The target is a glutaredoxin family protein from Bacillus: MKIKEVIIYTNPFCMPCIWVKNWLDSKKINYAEKVIVDNEENFNELKTLNSEGTPTIRVSYEDGTEEIIIGYLVDKLEKVFHIK

The starting binder is an antibody Fv: VH: EVQLLESGGGLVQPGGSLRLSCAASGFTYVPGDDSWVRQAPGKGLEWVSSIDTLTGTTYYADSVKGRFTISRDNSKNTLYLQMNSLRAEDTAVYYCARPTGDPDRPYVYTQVWGQGTTVTVSS VL: QAVLTQPASLSASPGASASLTCTLRSGISVGGQYIYWYQQKPGSPPQYLLRYKSDSHKQQGSGVPSRFSGSKDASANAGILLISGLQSEDEADYYCMIGIPSYTVFGGGTKLTVL

Predicted starting complex, target first:
Amino acid sequence: MKIKEVIIYTNPFCMPCIWVKNWLDSKKINYAEKVIVDNEENFNELKTLNSEGTPTIRVSYEDGTEEIIIGYLVDKLEKVFHIK
Amino acid sequence: EVQLLESGGGLVQPGGSLRLSCAASGFTYVPGDDSWVRQAPGKGLEWVSSIDTLTGTTYYADSVKGRFTISRDNSKNTLYLQMNSLRAEDTAVYYCARPTGDPDRPYVYTQVWGQGTTVTVSS
Amino acid sequence: QAVLTQPASLSASPGASASLTCTLRSGISVGGQYIYWYQQKPGSPPQYLLRYKSDSHKQQGSGVPSRFSGSKDASANAGILLISGLQSEDEADYYCMIGIPSYTVFGGGTKLTVL
């Protein structure tokens, strides 16, 4: 199934947020970043994903399904993005 | 009042051990990391270790892997750094840093740093 | 080879601007990196200032004056902290930081003197 959109929810006081963004960039994966600090809309949006943590990666597929990755989980990231 | 207080620093011989503590008070839980960052005398900053507040996943700089262990005691709201097999190059001021939020508006975050605790590894 | 290189010192006059550079090692392109900046005054812990990847991907720390800003010089493979309208209280050490997969690393720091 083809990926339509990648959104990552982050905050500047989150070391794994730095690492997951650099991982995505190193794999040339496009994403939009939503910072949850001082942004009530982004903070509340994270809660609607049933996530209490950052980074949270929201992968939306063209068929309307989604996958939510909570944390810097390299094995899961490699599986979702089909990278060895 | 929001405070972080490091303790446990001191003078120790090479090969020795120390346990640093970072007691937090006045914190409102928010997502983020609790971290240790050190600074050798007259030198720059070096990230040492972090623990994810949600998952408990731990991360270490290569210079300390296998020798240092970060942990947290939720009942005491205290972050620890167990330092074993200490070397002269571990001599530094050790800072802890932790995010906290406004109790009424949890999306309003700040990062709080302690004043540091000094570790000296010398014969 | 150091991952991040910062000049050890920089001097500038009150009211002038200072450009503090953070050069990435060959093999790591500045274009893909968030560059984080910290200020440390004598006797105090570091404080986060801002992060910058691009004009559309940046964030200013809470309470950090707008005269602090980030940018990049792609031809030099460097991040830049610009401090305009220098004041005596801007005299401090400044550190850049980036993430490498599973690690973070600081630059060696630049001592800014305002005289």

The site centres on the target loop from Asn11 to Cys14 and the helix after it, which presents Met15, Pro16, Ile18 and Trp19. Heavy CDR3 reaches over to Val37, Asp38 and Phe43, heavy CDR1 and CDR2 meet Glu52 and Gly53, and the light chain covers a polar edge around Lys21 and Glu33. Binder residues are labelled heavy or light and numbered sequentially along each chain, not by an antibody scheme; unlabelled residues are the target's. Nothing here is measured, and every structure and effect on binding is a prediction.

The first mutant is heavy P106I, replacing a CDR3 proline that rests against Phe43. Introducing it decreases the predicted affinity. The complex cannot be modelled with confidence, so there are no new contacts to interpret. Proline restricts the backbone and may help position its neighbour, heavy Tyr107, for a main-chain hydrogen bond with Asp38. The starting design remains the running best.

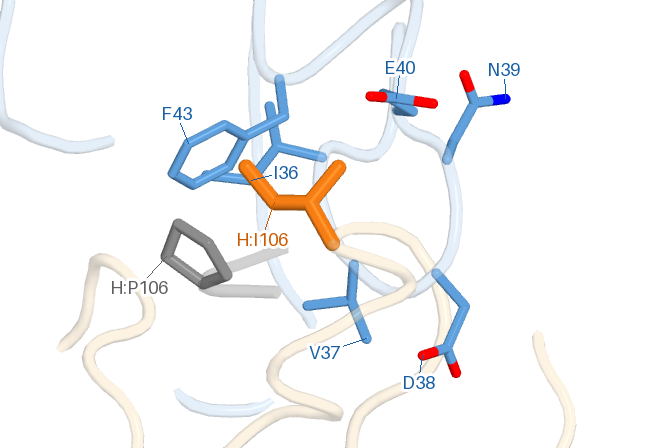
Heavy P106I is laid onto the earlier pose near target Asp38, Glu40 and Phe43, with the old side chain gray, the new one orange and target residues blue. The close-ups each come from a single predicted structure, whose polar contacts are dashed; the text counts only contacts that most of the models share.

Heavy Y109L, in the same loop, replaces a tyrosine lying among Asn11, Phe13, Val37 and Phe43. Following this swap, the Fv is expected to bind more weakly. Its placement is again uncertain, but leucine probably lacks the reach and flat surface to span those residues. The tyrosine stays.

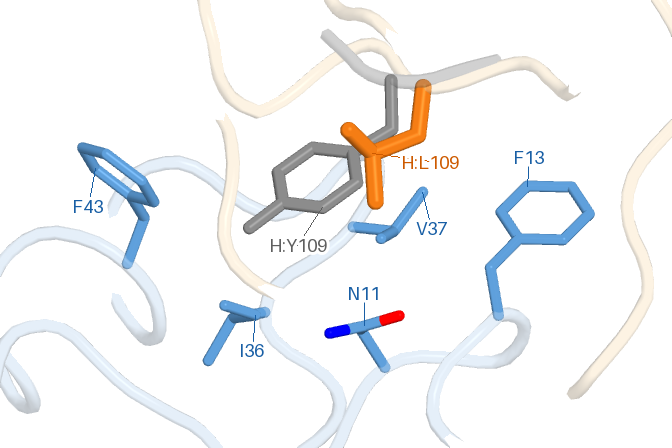
Heavy Y109L is shown with target Asn11, Phe13, Val37 and Phe43.

Next, light Y34T comes with light Y103F. Light Tyr34, in CDR1, leans on Lys21 and Glu33 and hydrogen-bonds to the latter, while light Tyr103, in CDR3, bonds to Trp19 through its own backbone. This mutant is predicted to bind about as well as the running best and is not kept. The threonine finds no lasting contact and the phenylalanine only grazes Met15. Meanwhile Asp38 gains a salt bridge with light Arg51 and contact with light Gln59, which may offset the losses.

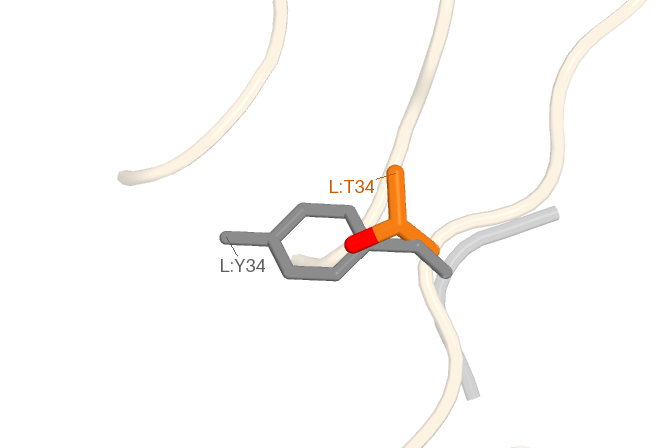
Light Y34T is shown with the old binder laid onto the new pose and no target residue near enough to draw.

Heavy S35R with light Y34N changes a CDR1 serine that has no consistent target contact, along with that same tyrosine beside Lys21 and Glu33. The predicted outcome is essentially no change in affinity, and neither swap is retained. The arginine and heavy Trp47 now meet Met15, but the asparagine only brushes Lys21, and light Tyr103 loses its bond to Trp19. Gains and losses may cancel, or the polar edge may simply contribute little.

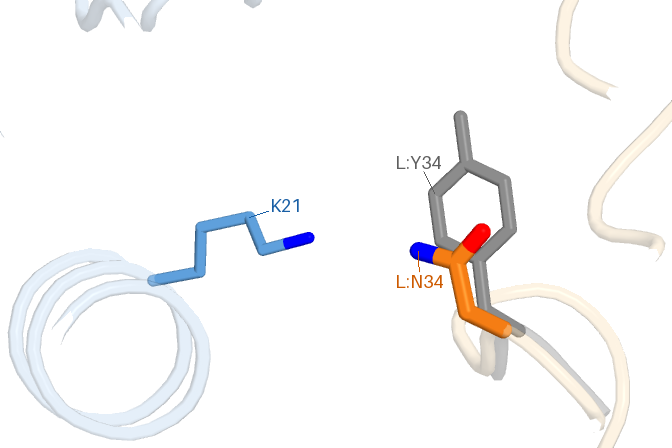
Light Y34N is shown beside target Lys21, with the old binder laid onto the new pose.

Heavy P31F and heavy Q111L replace a CDR1 proline against Gly53 and a CDR3 glutamine against Phe13. Basically, the pair pushes predicted binding nowhere, and the running best stands. The phenylalanine covers Glu52 and Gly53 and its backbone bonds to Asn11, while the leucine stays on Phe13. The bond from light Tyr103 to Trp19 is lost. The added hydrophobic surface apparently brings no net benefit in this combination.

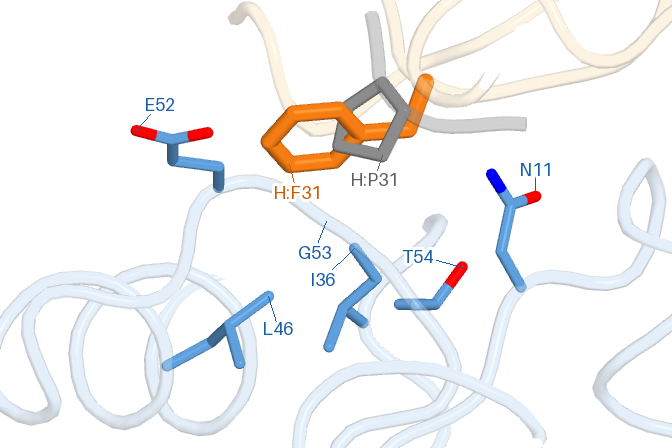
Heavy P31F is shown with target Asn11, Glu52, Gly53 and their neighbours.

Heavy T110L alters a CDR3 threonine in marginal contact with Phe13, and comes with light Y34N at the Lys21 and Glu33 edge. The computed verdict is a greatly impaired binder, and both swaps are dropped. No reliable pose emerges to explain it. Since light Y34N is tolerated in the earlier pairing, suspicion falls on the leucine, perhaps through a change in loop shape, but it is never tested alone.

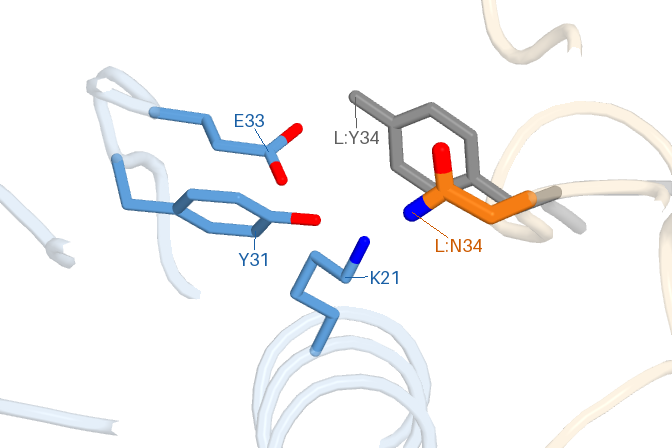
Light Y34N is laid onto the earlier pose beside target Lys21, Tyr31 and Glu33.

Heavy T57Y and light Y103G change a CDR2 threonine with no settled target contact and the tyrosine whose backbone bonds to Trp19. Introducing the pair greatly increases the predicted affinity, making this the running best. The contacts explain little: the new tyrosine has no stable partner, the glycine just skims Trp19, and the gain elsewhere is heavy Asp52 against Pro16. Removing bulk from light CDR3 might let the Fv seat better, though this mutant cannot separate the two swaps.

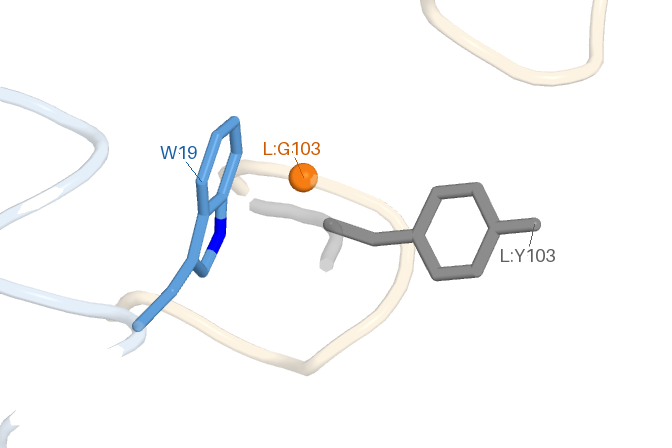
Light Y103G is shown with target Trp19.

On that background, heavy T55Q replaces another CDR2 threonine that makes no persistent contact. Following the swap, the Fv is predicted to bind more strongly, and it becomes the running best. The glutamine lies against Gly71 and Tyr72 and hydrogen-bonds to the Tyr72 backbone. Heavy Tyr57 now also contacts Tyr72 and bonds to its backbone, and light Gln59 bonds to Asp38, although heavy Tyr59 leaves Pro16. The longer polar side chain seems to recruit a loop that threonine cannot reach.

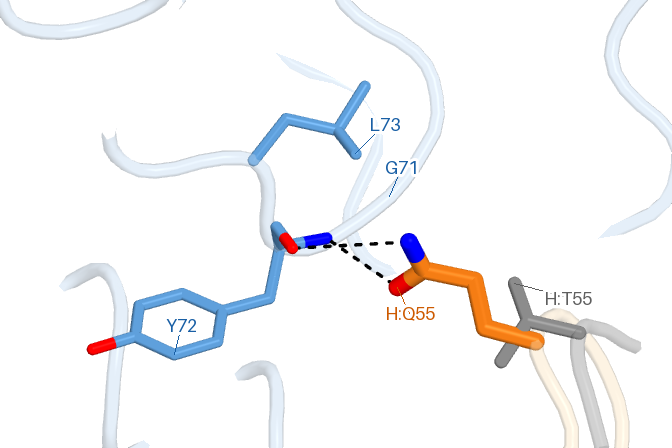
Heavy T55Q is shown with target Gly71, Tyr72 and Leu73.

Light G103L puts a side chain back where the glycine now makes only glancing contact with Met15. This mutant is predicted to bind worse, so the glycine is kept. The leucine gains no firm contact, and hydrogen bonds disappear from heavy Tyr109 to Asn11 and from light Gln59 to Asp38. Glycine's small size or backbone freedom probably suits this loop, which suggests it contributes to the earlier paired gain.

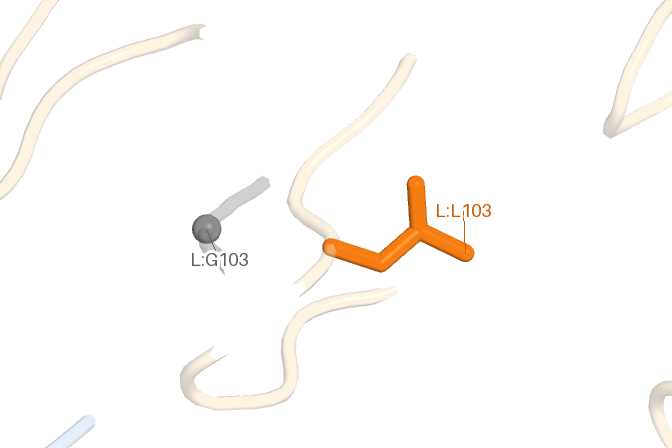
Light G103L is shown with the old binder laid onto the new pose and no target residue within drawing range.

Heavy D33F and light Y36L both face the central loop. Heavy Asp33, in CDR1, pairs backbone to backbone with Phe13, touches Cys14 and hydrogen-bonds to the Met15 backbone. Light Tyr36, also in a CDR1, contacts Pro12 and Phe13 and bonds to the Pro12 backbone. The predicted outcome is a large loss of affinity, and the pair is discarded. The phenylalanine spreads from Phe13 to Pro16 and the leucine still meets Phe13, but neither makes a hydrogen bond, and heavy CDR2 sheds some contacts while others form. Packing seems a poor substitute for these backbone bonds, although the blame cannot be divided.

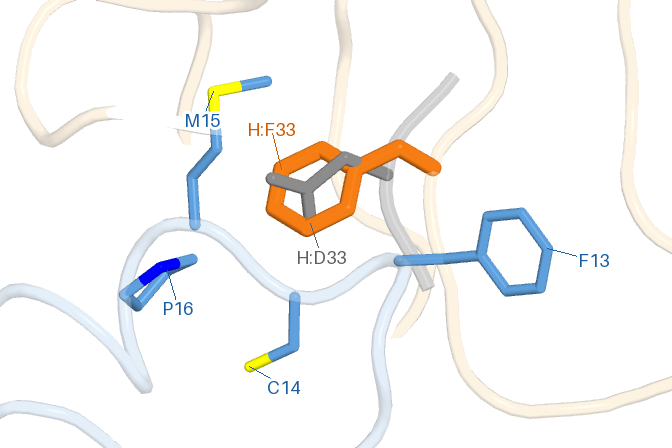
Heavy D33F is shown with target Phe13, Cys14, Met15 and Pro16.

Heavy D33N alone keeps the shape of that aspartate beside Cys14 and Met15 but removes its charge. The swap pushes predicted binding downward and is not adopted. Asparagine retains the main-chain pairing and adds a bond to the Phe13 backbone, but loses the one to Met15. Bonds elsewhere to Asn11, Asp38 and Glu52 also go. Met15 begins a helix, where free backbone NH groups and a partial positive charge would favor a carboxylate, so the aspartate probably caps that helix.

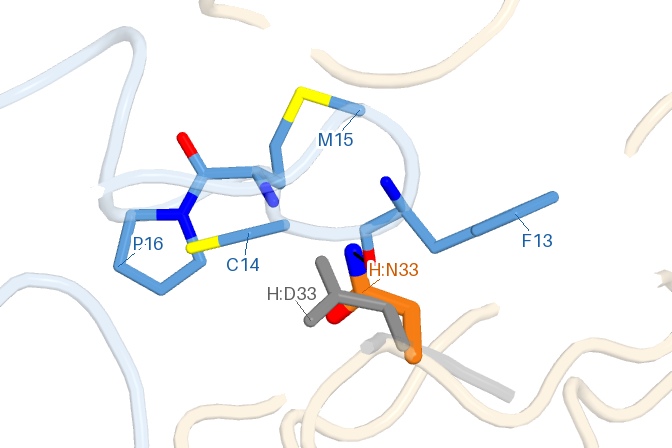
Heavy D33N is shown beside the target stretch from Phe13 to Pro16.

Heavy D33V puts a small, branched hydrophobe in place of the same aspartate and its link to Met15. The verdict is a binder predicted to be severely impaired, leaving the running best unchanged. Valine keeps only the main-chain bond to Phe13, and nearby heavy-chain contacts with Ile36, Glu52 and Tyr72 are lost. This fits the capping idea, since a valine side chain cannot accept a hydrogen bond.

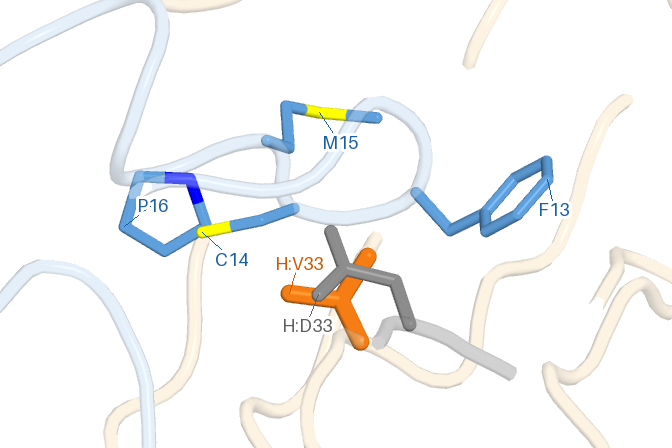
Heavy D33V is shown with target Phe13, Cys14, Met15 and Pro16.

Heavy D33N then returns alongside light I100F, which replaces a CDR3 isoleucine at the fringe of Met15 and Trp19. Introducing both sharply decreases the predicted affinity, and neither is kept. The asparagine holds only the main-chain bond to Phe13, the phenylalanine scarcely reaches Met15 and Ile18, and light Gln59 loses its bond to Asp38. The drop exceeds that for heavy D33N alone, so the extra ring probably adds a cost in this background.

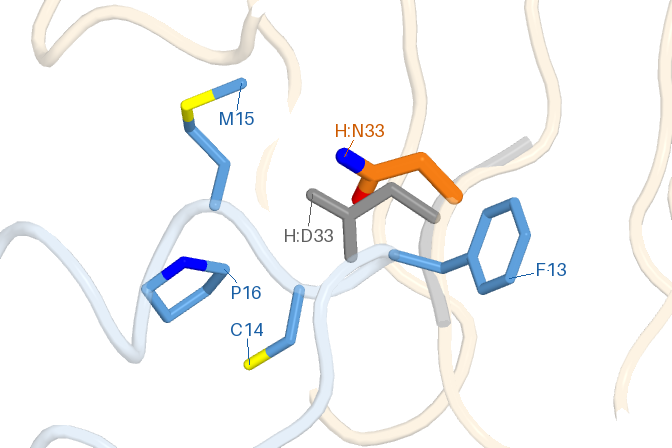
Heavy D33N in the double mutant is shown with target Phe13 through Pro16.

Heavy Y59H changes a CDR2 tyrosine that now sits against Met15 and Trp19. Following this swap, the modelled binding is weaker, so the tyrosine remains. Histidine keeps Trp19 but gives up Met15, presumably because its smaller, more polar ring covers this hydrophobic patch less well.

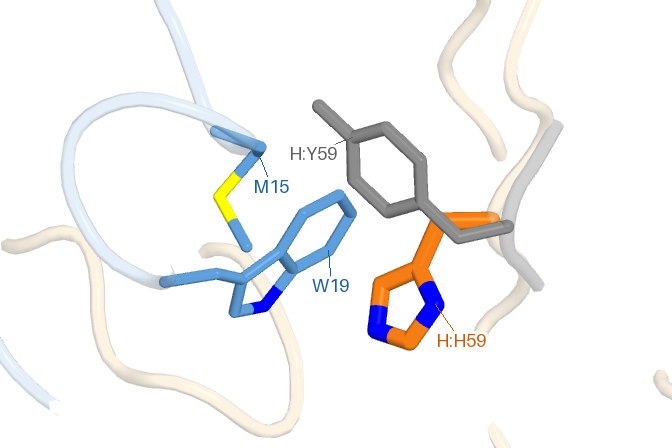
Heavy Y59H is shown with target Met15 and Trp19.

Light T104Y replaces a CDR3 threonine that only just reaches Met15. The mutant is predicted to bind better and becomes the running best. The tyrosine nestles against Phe13 and Met15 and hydrogen-bonds to the backbones of Cys14 and Met15. Light Tyr36 shifts its bond from the backbone of Pro12 to that of Phe13, and light Pro101 meets Ile18, while heavy Tyr107 leaves Asn39. The likely advantage is that one side chain both buries hydrophobic surface and satisfies exposed main chain.

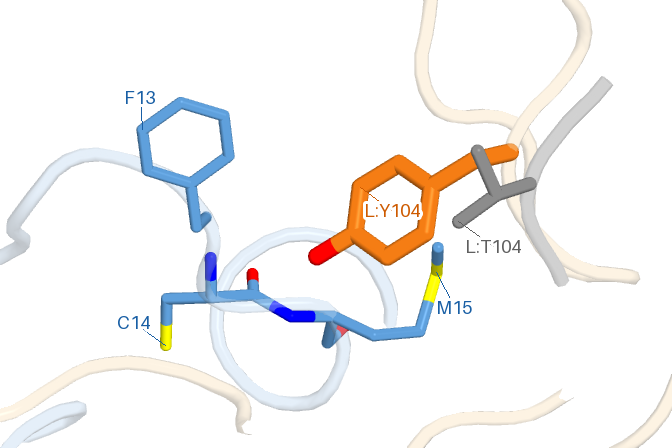
Light T104Y is shown with target Phe13, Cys14 and Met15.

Heavy D33W replaces the aspartate in this new background, where it lies against Phe13, pairs with its main chain and bonds to the Met15 backbone. The predicted outcome is a large loss of affinity, and the aspartate stays. Tryptophan covers Phe13 through Pro16 and bonds to the Phe13 backbone, but the main-chain pairing and the Met15 bond are gone, and heavy Asp52 comes off Pro16. Again, broader contact seems unable to replace the polar cap.

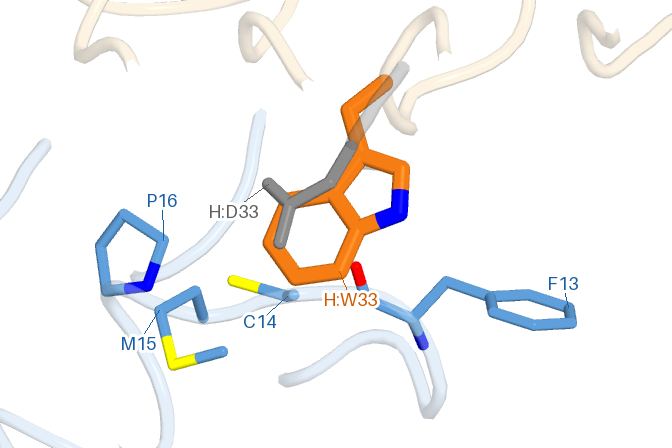
Heavy D33W is shown with target Phe13, Cys14, Met15 and Pro16.

The best design overall carries heavy T55Q and T57Y with light Y103G and T104Y. It has a confidently modelled interface and is predicted to bind far better than the start: VH: EVQLLESGGGLVQPGGSLRLSCAASGFTYVPGDDSWVRQAPGKGLEWVSSIDTLQGYTYYADSVKGRFTISRDNSKNTLYLQMNSLRAEDTAVYYCARPTGDPDRPYVYTQVWGQGTTVTVSS VL: QAVLTQPASLSASPGASASLTCTLRSGISVGGQYIYWYQQKPGSPPQYLLRYKSDSHKQQGSGVPSRFSGSKDASANAGILLISGLQSEDEADYYCMIGIPSGYVFGGGTKLTVL

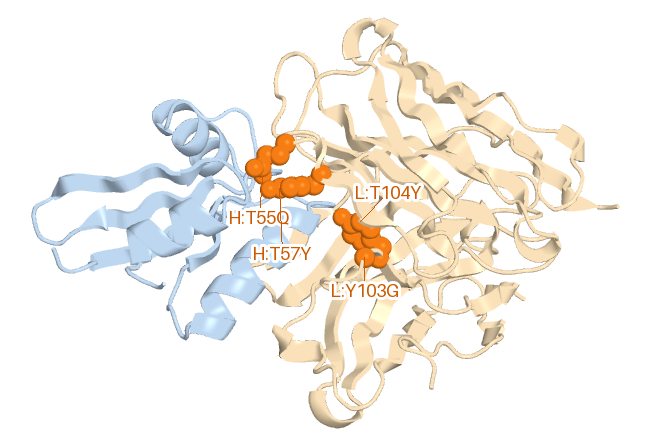
The whole final complex is shown with the target pale blue, the binder pale orange and the side chains that differ from the start as orange spheres.

The predictions favor a binder that surrounds Phe13 while hydrogen-bonding to the main chain from Pro12 to Met15. The clearest preference is for aspartate at heavy 33, at the head of the helix. Tyrosines at light 104 and heavy 109 combine packing with backbone bonds, as does light Tyr36, though it is never changed alone.

Around that core, they favor tyrosine at heavy 59 over Met15 and Trp19, proline at heavy 106 beside Phe43, and glycine at light 103. A long polar side chain, glutamine, suits heavy 55, where it reaches the Tyr72 backbone alongside heavy Tyr57. The edge at light 34 looks more forgiving, judging only from paired swaps. The changes to avoid are neutral or hydrophobic replacements at heavy 33, smaller side chains at heavy 59 and 109, bulk at light 103, and extra packing that comes at the cost of hydrogen bonds to the target's backbone.